The target was a DUF192 domain-containing protein.

Target sequence: MESSKKILFTALFFLFFNACNAEPVKQKCPLYIISEGGAGVTVNAEIADTPELREKGLMYRKSLNESDGMLFVFEKEIFLNFWMKNTLIPLDIAYIDKNGIINEIYTMKPLDVSIIYNSIKPAMYALEVNSGWFSRHKIKTGSKIEFNGCISKQNSLIER

Starting minibinder sequence: LLPVELVIEVGKMIEEIVKVLSKYLDKKEIEDKLKKMLEAIDAGDPEALQIKIFKILNMFNEAWVNADPDDKDEIRKVRDQFVVLAKKLLASV

Co-folded model of the target and the binder:
Amino acid sequence: MESSKKILFTALFFLFFNACNAEPVKQKCPLYIISEGGAGVTVNAEIADTPELREKGLMYRKSLNESDGMLFVFEKEIFLNFWMKNTLIPLDIAYIDKNGIINEIYTMKPLDVSIIYNSIKPAMYALEVNSGWFSRHKIKTGSKIEFNGCISKQNSLIER
Amino acid sequence: LLPVELVIEVGKMIEEIVKVLSKYLDKKEIEDKLKKMLEAIDAGDPEALQIKIFKILNMFNEAWVNADPDDKDEIRKVRDQFVVLAKKLLASV
Repeated sequence: MESSKKILFTALFFLFFNACNAEPVKQKCPLYIISEGGAGVTVNAEIADTPELREKGLMYRKSLNESDGMLFVFEKEIFLNFWMKNTLIPLDIAYIDKNGIINEIYTMKPLDVSIIYNSIKPAMYALEVNSGWFSRHKIKTGSKIEFNGCISKQNSLIER
Repeated sequence: LLPVELVIEVGKMIEEIVKVLSKYLDKKEIEDKLKKMLEAIDAGDPEALQIKIFKILNMFNEAWVNADPDDKDEIRKVRDQFVVLAKKLLASV
């Protein structure tokens, strides 16, 4: 009876561990955003700083906690283009310049692949949060993000 | 399928894209990606079309990042015109 419980527990752990091998461990980092009135708010962001993480984004997620988000990190300031392919959650996106200034905010419709959510200005970062989150926290264009060491110093050999 | 006016706009835009991007990118690569966009338009598949549009927008970014300062505004202007057209195309398929 005791050995039967050990075998089942070991087998379940092995199967569960193998089923999770395809997914990297996701880490969250607190971003501090200063509102127009000078008050601060924290968003706990997953960091998407590789092509693979950026391409996946928040696809297939069924929910996002109110204070959670995803920060997309690019190697250079470029014109960013986003879509909502396989993205089930209503999201807002902020386009952020190299100085941490939010220049643009858009609401994005779930699953609609016929819409391009493009930046008008060059951006180095994008922040995705639950739809309406920026408005609820009185964050608008011109607000500054403090990254709190969430962005690694770049020693990349990847050009562009 | 597409209105004649929109077909004419696509033809003019293709010429302008090749003109401004060929200074900084391989012309054969530019023409290949534009051909694939035309194939996606003909297929009438908005997801396939958006994938091809994003590949062209990536070419604009590659050219823009590497461009001489005097050329950056022209590349940006043509990119902005392409985005307007791309949104019309997605609405039409």

Every structure and binding outcome here came from computational prediction, not from measurement.

## Mutant 1: N61V and R76Q

Binder N61, on helix 3, lay against target I78 and F79 and hydrogen-bonded to the F79 backbone. Binder R76, on helix 4, also touched F79. Once N61V and R76Q were made, binding was expected to fall far below that of the starting design, which remained the baseline.

Q76 still touched target F79, and binder R79 gained a hydrogen bond to the target S119 backbone, but V61 kept only I78. Valine's side chain cannot hydrogen-bond, which probably mattered, although R76Q may have contributed.

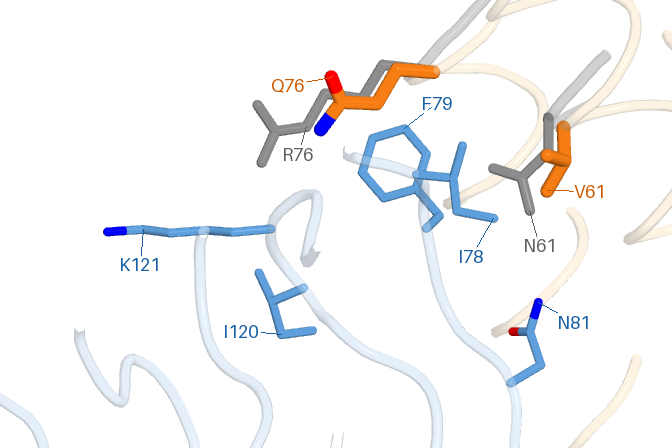
N61V and R76Q near target I78, F79 and N81, with old side chains gray, new ones orange and target residues blue. Here and below, any dashes link polar atoms that lie close in one sampled model; the text goes by what most predictions agree on, which may be fewer bonds.

## Mutant 2: A86S and A91K

On binder helix 4, A86 only grazed target I116, and A91 had no lasting contact. When modeled, A86S with A91K appeared to enhance binding, and this mutant became the baseline.

Neither new residue held a target contact. Elsewhere, binder I53 and L57 met target I116 and binder Q50 gained a hydrogen bond to the target V113 backbone, while binder K87 lost its bond to target N118. The helices may have settled differently, but contacts at the changed positions did not explain the gain.

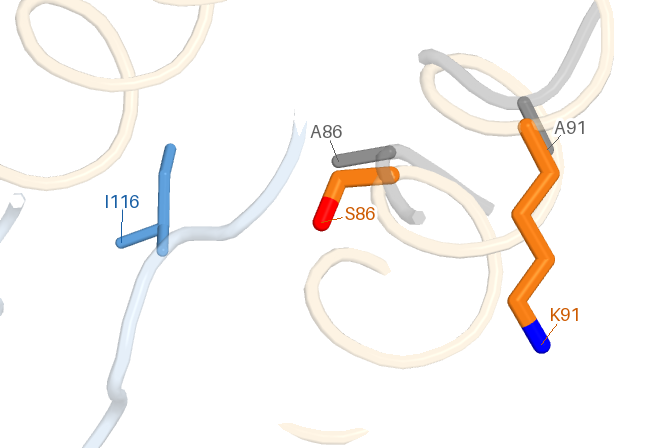
A86S and A91K, shown with target I116.

## Mutant 3: I51V and F54I

On binder helix 3, I51 rested on target W83, and F54 on N81, W83 and I116. For this binder, I51V with F54I was predicted to be roughly binding-neutral, so the baseline stood.

Both smaller side chains kept those partners, though binder L57 lost target I116. This patch apparently accepted aliphatic side chains and did not strictly need a ring at 54.

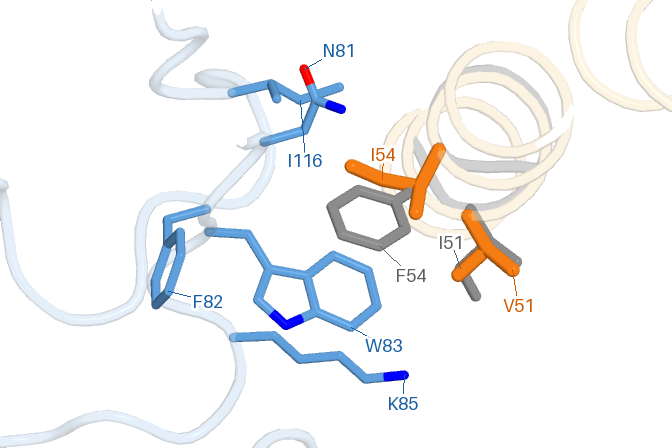
I51V and F54I beside target N81, W83 and I116.

## Mutant 4: E47H and K87R

Binder E47, on helix 3, formed a salt bridge with target K85 and touched V113. Binder K87, on helix 4, brushed target I116 and N118. Following E47H and K87R, the binder was computed to bind about as strongly as before, and neither change was kept.

H47 retained V113 without the salt bridge, while R87 hydrogen-bonded to N118. Either the bridge was worth little or the new bond offset its loss.

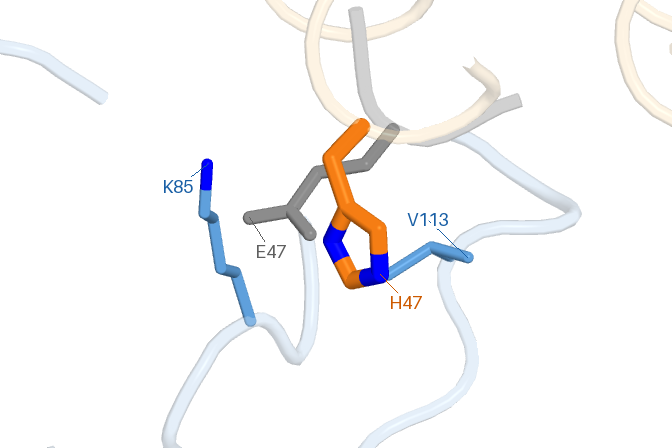
E47H beside target K85 and V113.

## Mutant 5: W64M and R76I

Binder W64, on helix 3, covered target F79 and P122, and binder R76 also leaned on F79. As a variant of the baseline, W64M with R76I was predicted to be a far weaker binder and was dropped.

The binder could not be placed reliably, so its new contacts were unknown. Replacing both a broad indole and a long arginine plausibly removed much of the enclosure around F79.

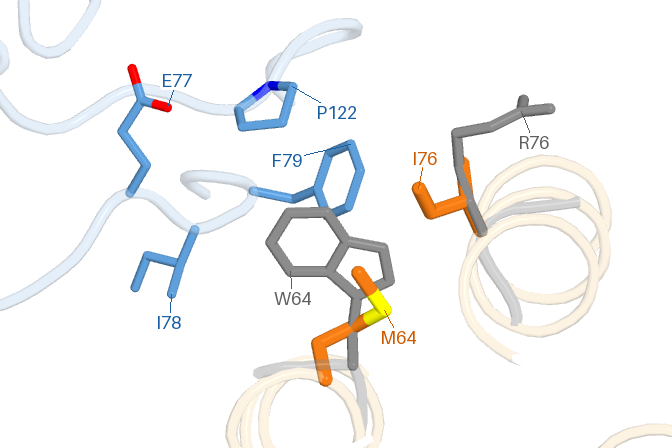
W64M and R76I laid onto the earlier design's pose, near target I78, F79 and P122.

## Mutant 6: N61Q and V83R

Binder N61 touched target I78 and F79 and bonded to the F79 backbone, while binder V83, on helix 4, sat against target N118. Given N61Q and V83R, binding was expected to be greatly diminished, and the baseline was retained.

No trustworthy arrangement of the complex emerged. Glutamine's extra carbon may have carried the amide past its backbone partner, or arginine may have been too large for the space at 83.

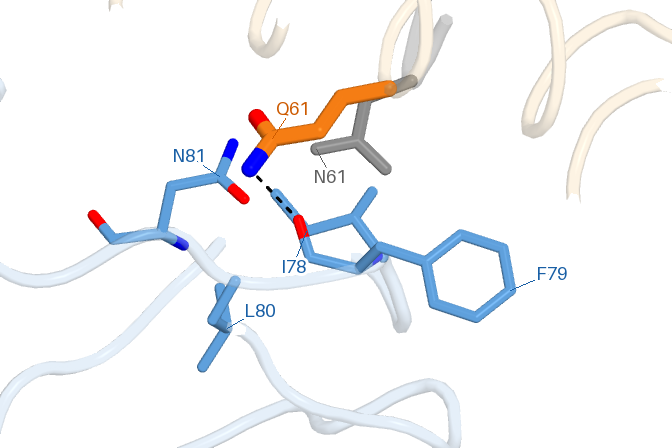
N61Q beside target I78, F79, L80 and N81.

## Mutant 7: F54Y and W64M

Binder F54 contacted target N81, W83 and I116, and binder W64 contacted target F79 and P122. Modeling F54Y with W64M suggested severely impaired binding, so the pair was set aside.

Y54 kept N81 and W83, lost I116 and hydrogen-bonded to target E159. M64 lost P122 and scarcely reached F79. With both W64M mutants faring badly, the missing indole was the likelier cause, though that change was never tested alone.

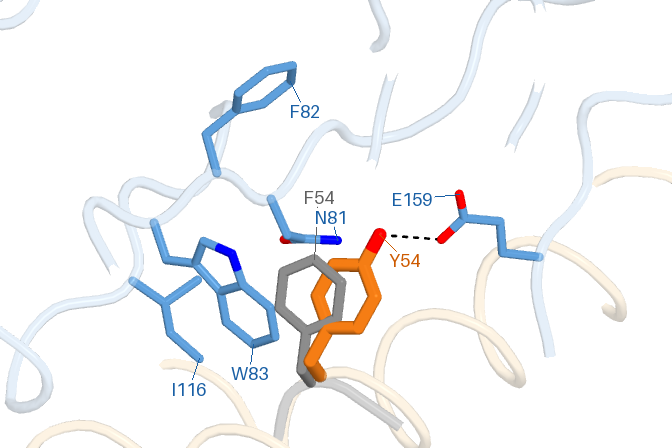
F54Y among target N81, W83, I116 and E159.

## Mutant 8: Q50A and F54Y

Binder Q50, on helix 3, touched target W83, V113 and I116 and hydrogen-bonded to the backbones of V113 and I115. Binder F54 lay against target N81, W83 and I116. For this binder, Q50A with F54Y was predicted to help binding, and both changes entered the baseline.

A50 touched only W83, Y54 touched only N81, and binder L57 lost target I116, so the contacts did not account for the improvement. Alanine's preference for helices may have helped. The result suggested that Q50's hydrogen bonds were dispensable, and it pointed further toward W64M as the problem in mutant 7.

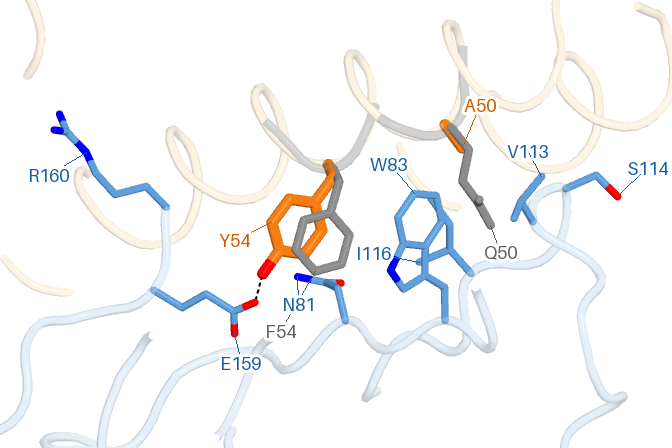
Q50A and F54Y with target N81, W83, V113 and I116.

## Mutant 9: V4P and I51R

Binder V4, on helix 1, made no persistent target contact, and binder I51 rested on target W83. Once V4P and I51R were introduced, binding was expected to stay about level with the baseline, which was kept.

P4 likewise made no lasting contact. R51 still lay on W83, despite bringing a positive charge near target K85. Arginine's aliphatic stem probably stood in for isoleucine.

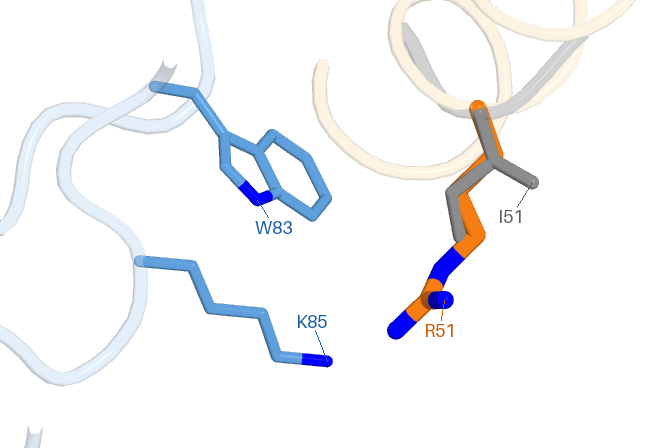
I51R beside target W83 and K85.

## Mutant 10: A50Y and L57Y

On binder helix 3, A50 touched target W83 and L57 touched target N81. In the model, A50Y with L57Y appeared to impair binding greatly, and neither was carried forward.

Both tyrosines added target I116, and Y57 hydrogen-bonded to target N118. However, binder E47, I51 and I53 lost target V113, W83 and I116, respectively. Two added rings may have crowded the interface and displaced their neighbors.

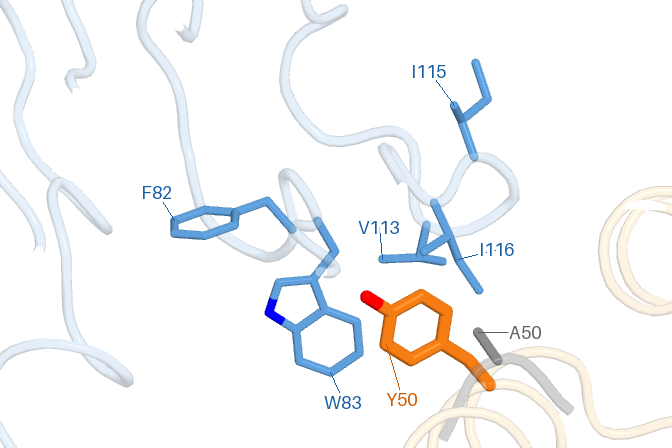
A50Y among target W83, V113, I115 and I116.

## Mutant 11: K87T and L90F

On binder helix 4, K87 lightly touched target I116 and N118, and L90 sat against S114 and I116. Following K87T and L90F, the binder was predicted to bind more weakly, leaving the baseline in place.

T87 had no stable contact, and F90 found only the partners that leucine already had. Threonine may have been too short to reach the target loop, or the rigid ring may have fitted it less well.

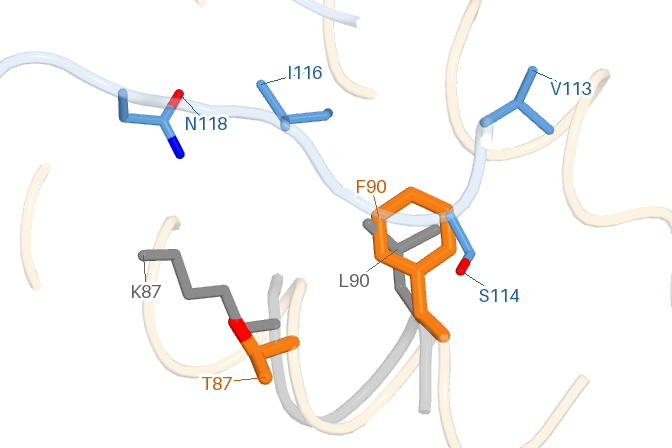
K87T and L90F near target S114, I116 and N118.

## Mutant 12: E47L and R76E

Binder E47 paired with the charge of target K85 and touched V113, while binder R76 lay against target F79. Relative to the baseline, E47L with R76E was computed to be a weaker binder and was not adopted.

L47 touched target W83 and V113 but could not form the salt bridge, and E76 still met F79. Because mutant 4 had lost that bridge without an evident net cost, the charge reversal at 76 was a reasonable but unproven suspect.

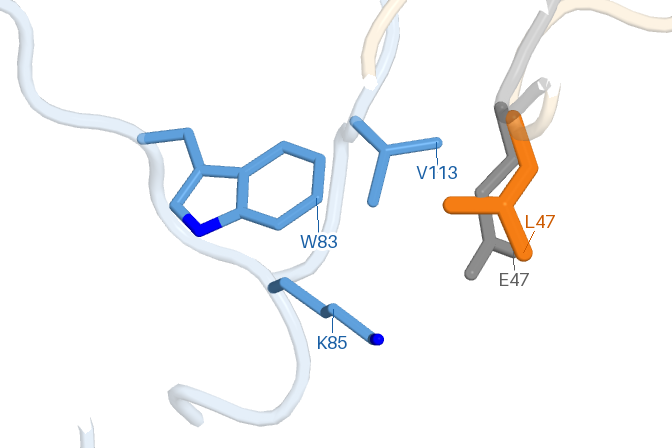
E47L beside target W83, K85 and V113.

## Mutant 13: N61H and R79E

Binder N61 held target I78 and F79, including the backbone hydrogen bond. Binder R79, on helix 4, touched target F79 and hydrogen-bonded to N81 and the S119 backbone. Given N61H and R79E, the model expected sharply diminished binding, and the baseline stood.

The complex was too uncertain for contacts to be assigned. Histidine places its polar atoms differently from asparagine, and glutamate lacks arginine's reach and hydrogen-bond donors, so either change could have disrupted the bonds around F79.

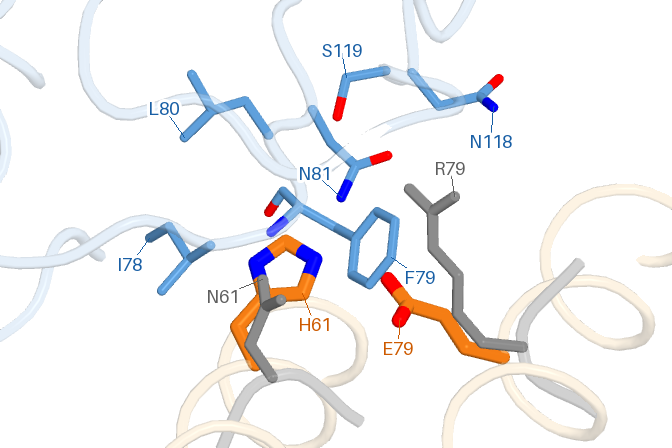
N61H and R79E with target I78, F79, N81 and S119.

## Mutant 14: L57T and N58Y

On binder helix 3, L57 rested on target N81, while N58 had no regular target partner. With L57T and N58Y in place, binding was expected to decrease steeply, and both were discarded.

T57 touched and hydrogen-bonded to N81, but binder Y54 lost that residue, and Y58 found no steady contact. A small, beta-branched side chain may have offered too little packing or weakened the helix, though an effect of N58Y could not be excluded.

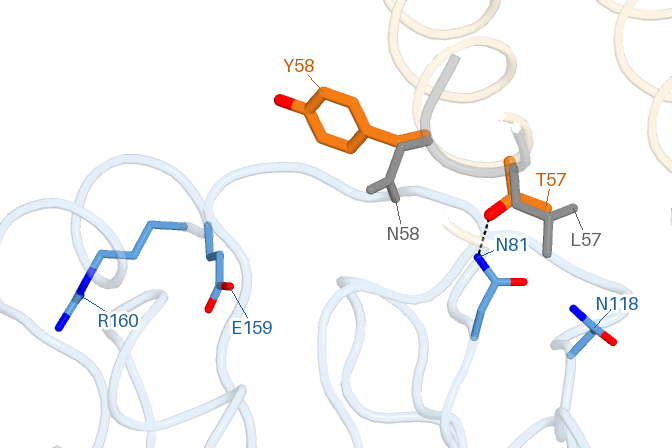
L57T and N58Y with target N81, N118, E159 and R160.

## Mutant 15: Y54F and L57F

Binder Y54 and L57, a turn apart on helix 3, each touched only target N81. Modeled together, Y54F and L57F appeared to enhance binding, and this mutant became the baseline.

F54 spread across target N81, F82, W83 and I116, while F57 reached N81 and I116. Rings without hydroxyls probably suited this largely nonpolar patch, although neither change could be credited separately.

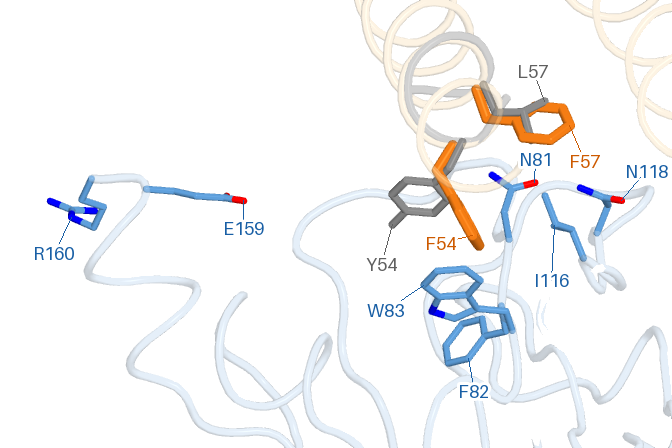
Y54F and L57F among target N81, F82, W83 and I116.

## What the predictions favored

Mutant 15 was the best design overall, with predicted binding far better than that of the start. It carried Q50A, L57F, A86S and A91K, with position 54 restored to phenylalanine.

Final sequence: LLPVELVIEVGKMIEEIVKVLSKYLDKKEIEDKLKKMLEAIDAGDPEALAIKIFKIFNMFNEAWVNADPDDKDEIRKVRDQFVVLSKKLLKSV

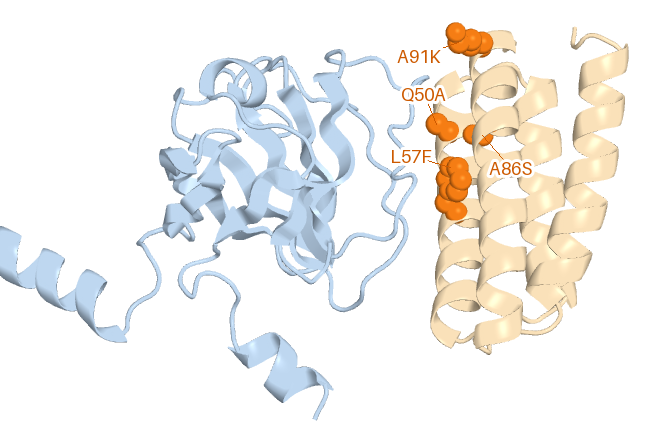
The whole final complex, with the target pale blue, the binder pale orange and side chains that differ from the start as orange spheres.

The predictions favored a binder that laid helices 3 and 4 across the target's loops. Around target F79, they preferred binder N61 for its backbone hydrogen bond, a broad W64 reaching P122, and arginines at 76 and 79, the latter bonding to target N81 and S119. Every mutant that altered this group lost predicted binding, although each carried two changes.

Around target N81, W83 and I116, the favored binder combination was a small A50 with phenylalanines at 54 and 57, supported by I53. Binder position 51 tolerated valine or arginine. Toward the edges, the best model retained binder E47 against target K85, V65 against K76, V83 and a long, hydrogen-bonding K87 against N118, and L90 against S114 and I116. Binder S86 and K91 arrived with a predicted gain but no direct contact.

The predictions argued against disturbing the group around target F79, placing tyrosines at both binder positions 50 and 57, or pairing L57T with N58Y or K87T with L90F. They favored preserving close packing over adding a hydrogen bond at its expense.